User: The target is the divalent-cation tolerance protein CutA from Xanthomonadaceae: MRSIPRKRRITLRSYVSASSLHVLFSTCPDADSADRIAHALLNERLAACVTQVPGVQSLYRWNGTIERSQEVQLLIKTWEDRLPDAIARLQALHPYELPEAVAVQASAGLPAYLDWVRAETRKES

The starting antibody Fv is: VH: QVQLQESGPGLVKPSETLSLTCTVSGGSVRGYIWSWIRQPPGKGLEWIGYIQSSGKTKYNPSLKSRVTISVDTAKNQFSLNLNSVTAADTAVYYCARIDEIIFRPLKRALWFAVWGQGTPVTVSS VL: DIVMTQSPLSLPVTPGEPASMSCRSSQSVVYSKGKIFLDWYLQKPGQSPQLLIYLGSKRFSGVSDRFSGSGSGTNFTLKISRVEAEDVGVYYCMQSIQLPLTFGPGTKVDIK

Where does it sit?

Advisor: Heavy CDR-H3 lies across the target's loop residues P29, D30 and P95 to E97, reaching strand residues Y60, W62 and E67. CDR-H1 and CDR-H2 meet helix residues R36 and D32, while light K33 touches W62 and light K35 pairs with E97.

Binder residues are marked heavy or light, and unmarked ones are the target's. Numbering is sequential along each chain. All structures and outcomes here are computed predictions, so real binding may differ.

User: What does heavy S to Y at position 53 do?

Advisor: Heavy S53, in CDR-H2, hydrogen bonds to D32. Predicted binding is essentially unchanged, so the start remains the template, the design on which edits are made. The tyrosine rests against D32 and a backbone hydrogen bond forms, apparently an even trade.

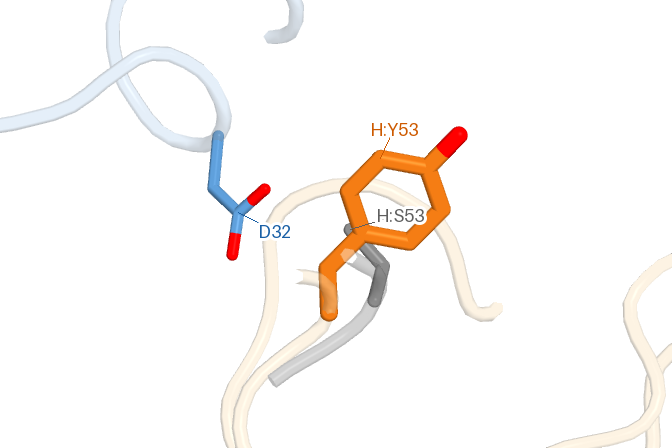
Heavy S to Y at position 53 beside D32, with the old side chain gray, the new one orange and the target blue. Dashes in these pictures mark polar contacts in a single prediction; some don't hold up in repeat predictions, and the text doesn't count them.

User: What about heavy G to E at position 31 with F to H at position 103?

Advisor: Heavy G31 in CDR-H1 makes a backbone hydrogen bond to R36, and heavy F103 in CDR-H3 lies against E97. The variant ranks far lower and is dropped. It cannot be placed reliably on the target, so contacts cannot explain the loss.

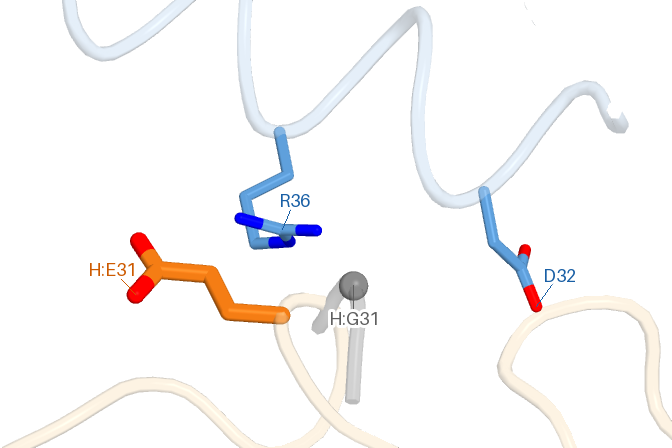
Heavy G to E at position 31 near D32 and R36, with the variant laid onto the template's pose.

User: And heavy R to K at position 104 with L to K at position 106?

Advisor: In CDR-H3, heavy R104 contacts Y60, W62 and Y96 and forms a salt bridge with E71, while heavy L106 has no consistent partner. The modelled interaction gets stronger, and both edits enter the template. Heavy K104 keeps only Y60 and W62, heavy K106 grazes S69 and Q70, and a hydrogen bond to D32 shifts from heavy S53 to heavy S54. These contacts do not readily explain the gain, and neither edit can be credited alone.

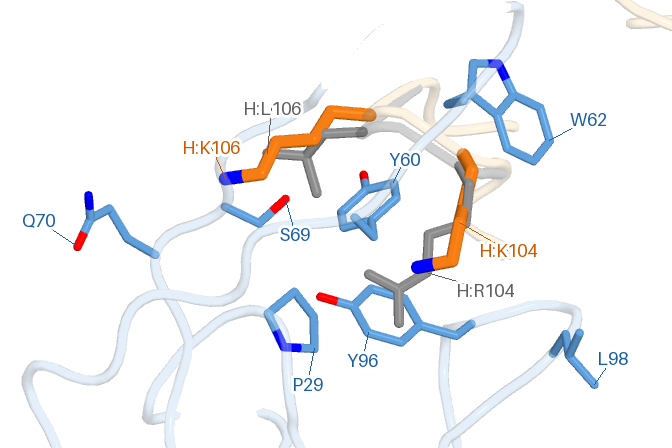
Heavy R to K at position 104 and L to K at position 106, with Y60, W62, S69, Q70 and Y96.

User: How about heavy I to Y at position 101 with F to E at position 103?

Advisor: Both original CDR-H3 residues press against E97. Predicted binding is greatly reduced, and the template stays. No dependable pose emerges. A glutamate near E97 might be repelled, but the bulkier tyrosine could also be responsible.

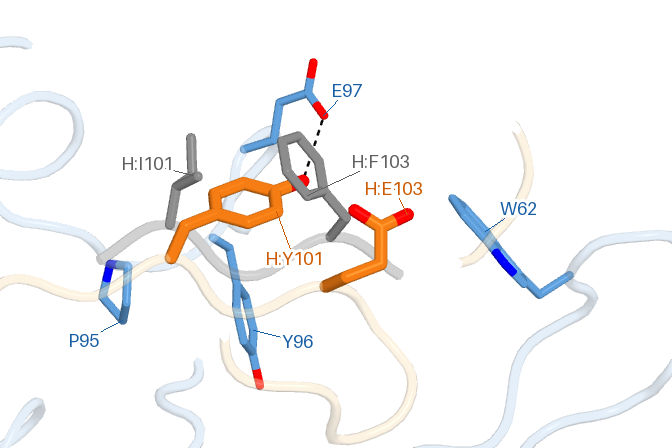
Heavy I to Y at position 101 and F to E at position 103, with W62, P95, Y96 and E97.

User: What happens with heavy Y to L at position 32 and F to W at position 103?

Advisor: Heavy Y32 in CDR-H1 leans on R36, and heavy F103 on E97. This variant scores below the template and is set aside. The leucine still meets R36, the tryptophan adds a hydrogen bond to E97, and heavy K104 gains E71 and Y96. However, heavy K104 and light K33 lose W62, and heavy P105 loses its backbone bond to Y60. Loosening that aromatic patch may outweigh the gains.

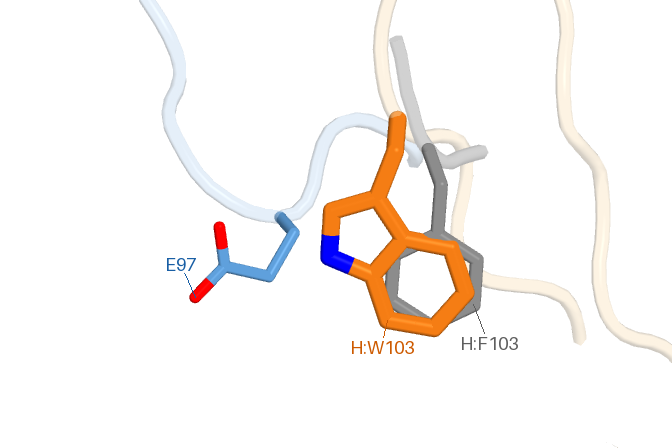
Heavy F to W at position 103 beside E97.

User: And heavy R to S at position 30 with I to Y at position 102?

Advisor: Heavy R30 in CDR-H1 brushes D35, R36 and H39. Heavy I102 in CDR-H3 nestles against P29, P95 and Y96, its backbone hydrogen bonded to those of P95 and E97. The variant is expected to be a much weaker binder and is not kept. Its placement is uncertain, which leaves the cause open, though tyrosine may fit the isoleucine's niche poorly.

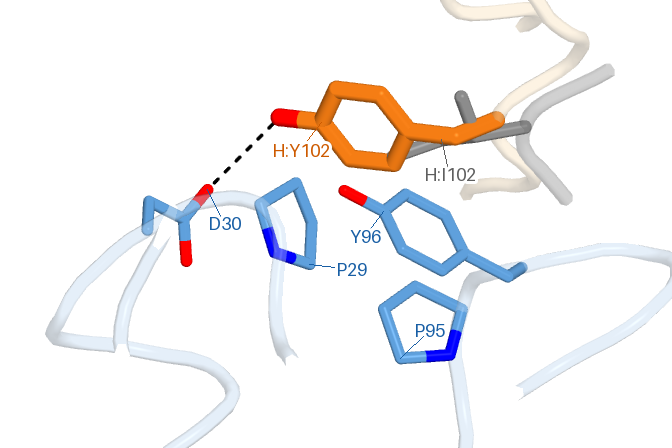
Heavy I to Y at position 102 among P29, D30, P95 and Y96.

User: What about heavy R to K at position 30 with F to Y at position 103?

Advisor: Heavy R30 skims the helix, and heavy F103 contacts E97. The ranking hardly moves, so the template holds. The lysine just reaches R36, and the tyrosine preserves the E97 contact. Heavy S53 regains its bond to D32, while light K33 leaves W62. Conserving the charge and the ring plausibly makes these edits tolerable.

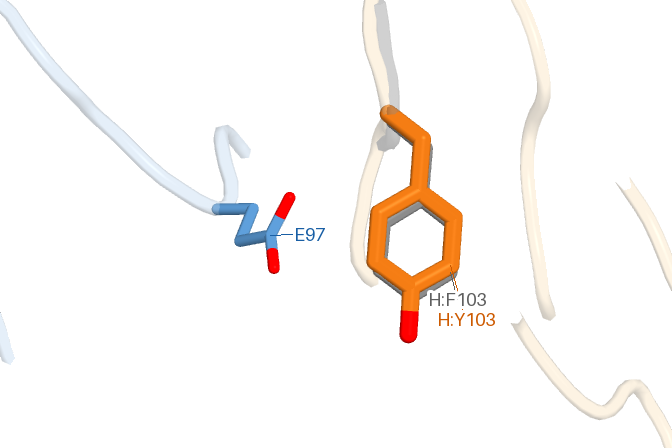
Heavy F to Y at position 103 beside E97.

User: What does heavy I to Y at position 102 do alongside K to R at position 104?

Advisor: Heavy I102 sits against P29, P95 and Y96, and heavy K104 against Y60 and W62. The modelled interaction gets weaker, and neither edit is retained. The tyrosine keeps the old contacts and hydrogen bonds to D30, while the arginine recovers Y96 and E71. Heavy Q52 and heavy K106 also gain hydrogen bonds, but heavy E100 comes close to the like-charged D30. That repulsion may contribute, and added contacts evidently need not raise the ranking.

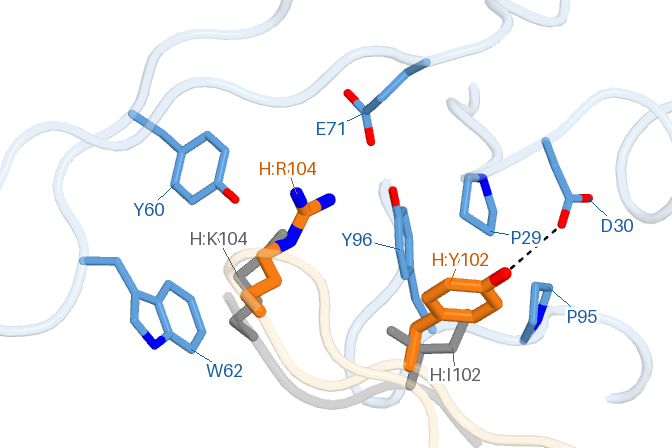
Heavy I to Y at position 102 and K to R at position 104, with P29, D30, Y60, W62, E71, P95 and Y96.

User: And heavy E to R at position 100?

Advisor: Heavy E100 in CDR-H3 touches P95. The variant scores about level with the template and is not adopted. The arginine keeps P95 and forms a salt bridge with D30, and heavy S53 bonds to D32. Meanwhile heavy S54 loses its bonds to D32 and heavy I102 its packing against P95, which may cancel the benefit of matching charges.

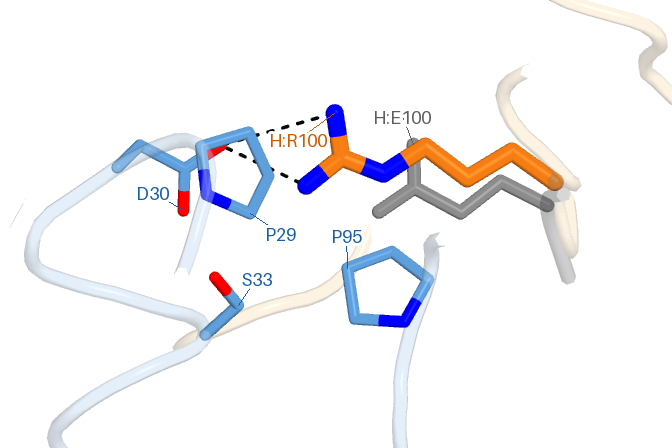
Heavy E to R at position 100 near P29, D30, S33 and P95.

User: What about heavy G to H at position 31 together with E to R at position 100?

Advisor: Heavy G31 offers only its backbone bond to R36, and heavy E100 rests on P95. Predicted binding is improved, and this becomes the template. The histidine keeps the backbone bond, hydrogen bonds to D35 and lies against D35, R36 and H39. The arginine again pairs with D30. Bonding to D32 passes from heavy S54 to heavy S53, and light K33 loses W62. Since the arginine alone was neutral, the histidine's coverage of the helix likely makes the difference, although it may depend on the arginine.

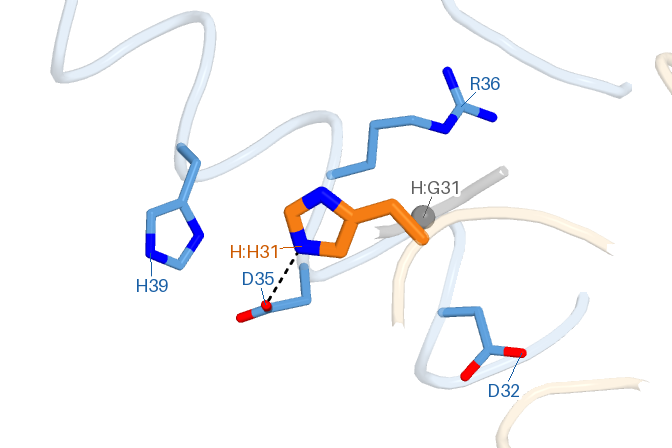
Heavy G to H at position 31 with D32, D35, R36 and H39.

User: How do heavy K to V at position 104 and P to I at position 105 fare?

Advisor: Heavy K104 contacts Y60 and W62. Its neighbor heavy P105 meets W62 and E67 and makes a backbone hydrogen bond to Y60. The variant scores far below the template and is discarded. Both new residues touch only W62, although heavy K106 picks up Y60. Losing lysine's reach, proline's rigidity or both probably unsettles the loop on the strands.

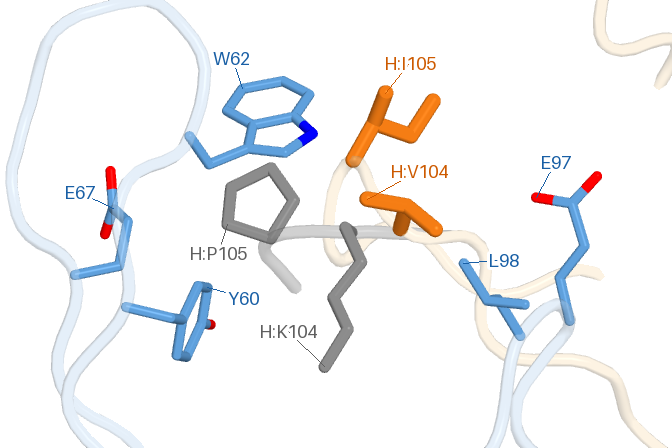
Heavy K to V at position 104 and P to I at position 105, with Y60, W62 and E67.

User: And light S to N at position 96?

Advisor: Light S96, in CDR-L3, makes no lasting contact with the target. Predicted binding is about the same, and the template is kept. The asparagine also finds no partner, which probably explains the indifference. Heavy S53 loses its backbone bond to D32 and heavy I101 a contact with Y96, at no evident cost.

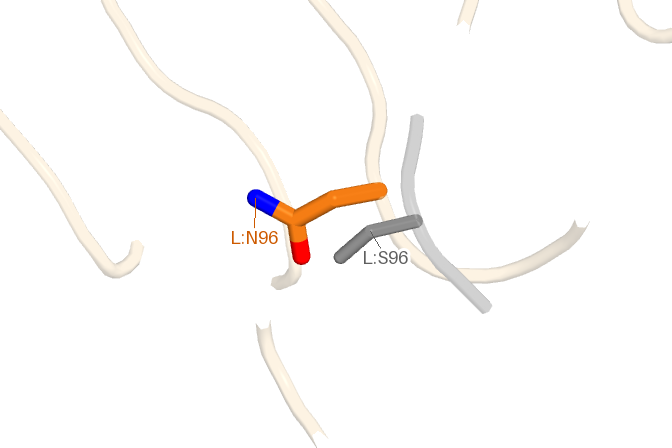
Light S to N at position 96, with no target residue near enough to draw.

User: What about heavy S to R at position 53?

Advisor: Heavy S53 now hydrogen bonds to D32 through both backbone and side chain. This variant ranks much lower, so the serine stays. There is no trustworthy pose to interpret. Bulk alone is a doubtful explanation, since tyrosine is tolerated in the starting design. Arginine's charge or shape may be unsuitable in this template, despite the acidic residue nearby.

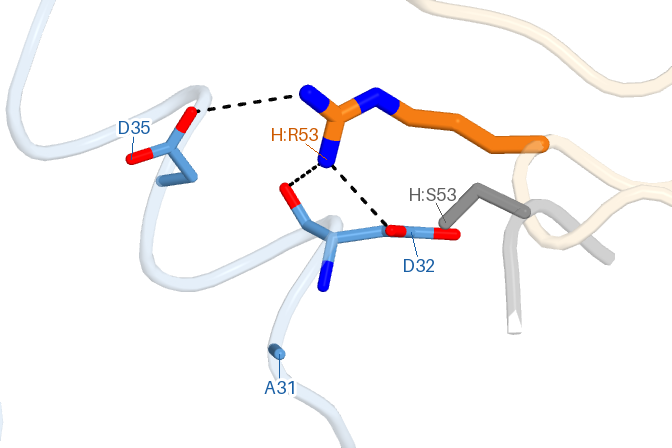
Heavy S to R at position 53 near A31, D32 and D35.

User: And heavy S to P at position 54?

Advisor: Heavy S54 in CDR-H2 now only grazes D32. The variant is expected to be a stronger binder and becomes the template. The proline has no stable target contact itself, but heavy Q52 now hydrogen bonds to D30 and D32 and rests against D32, while heavy S53 gives up its bonds. Proline restricts the backbone, so it may favor a loop shape that presents the glutamine.

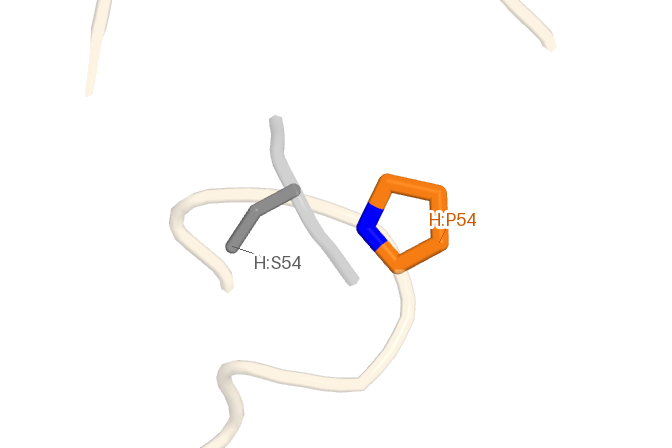
Heavy S to P at position 54, with the old binder laid onto the new pose and no target residue near enough to draw.

User: Which design is best overall?

Advisor: It carries the heavy edits G to H at position 31, S to P at position 54, E to R at position 100, R to K at position 104 and L to K at position 106. It ranks far above the start, and its interface is predicted with moderate confidence.

Its sequence is: VH: QVQLQESGPGLVKPSETLSLTCTVSGGSVRHYIWSWIRQPPGKGLEWIGYIQSPGKTKYNPSLKSRVTISVDTAKNQFSLNLNSVTAADTAVYYCARIDRIIFKPKKRALWFAVWGQGTPVTVSS VL: DIVMTQSPLSLPVTPGEPASMSCRSSQSVVYSKGKIFLDWYLQKPGQSPQLLIYLGSKRFSGVSDRFSGSGSGTNFTLKISRVEAEDVGVYYCMQSIQLPLTFGPGTKVDIK

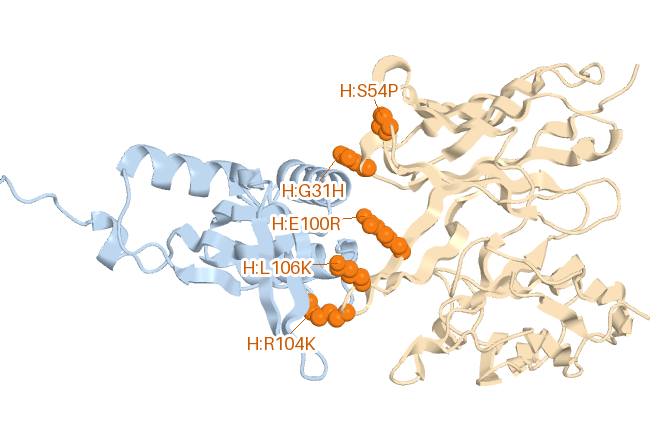
The whole final complex, with the target pale blue, the binder pale orange and side chains that differ from the start as orange spheres.

User: What does this target want from a binder?

Advisor: The predictions favor positive charges and hydrogen bond donors placed against its acidic residues: heavy R100 and heavy Q52 at D30 and D32, heavy R30 at D35, and light K35 at E97. Heavy H31 and heavy Y32 cover the helix around R36, while heavy P54 seems to help through loop shape.

In CDR-H3, they favor aliphatic heavy I102 against P29, P95 and Y96, with its backbone paired to the target's. Heavy I101 and phenylalanine or tyrosine at heavy 103 lie against E97, and heavy K104 and heavy P105 hold the patch around Y60 and W62.

They argue against arginine at heavy 53. On the less certain evidence of paired edits, they also disfavor glutamate at heavy 31 or 103, tyrosine at heavy 101 or 102, and branched hydrophobic residues at heavy 104 and 105.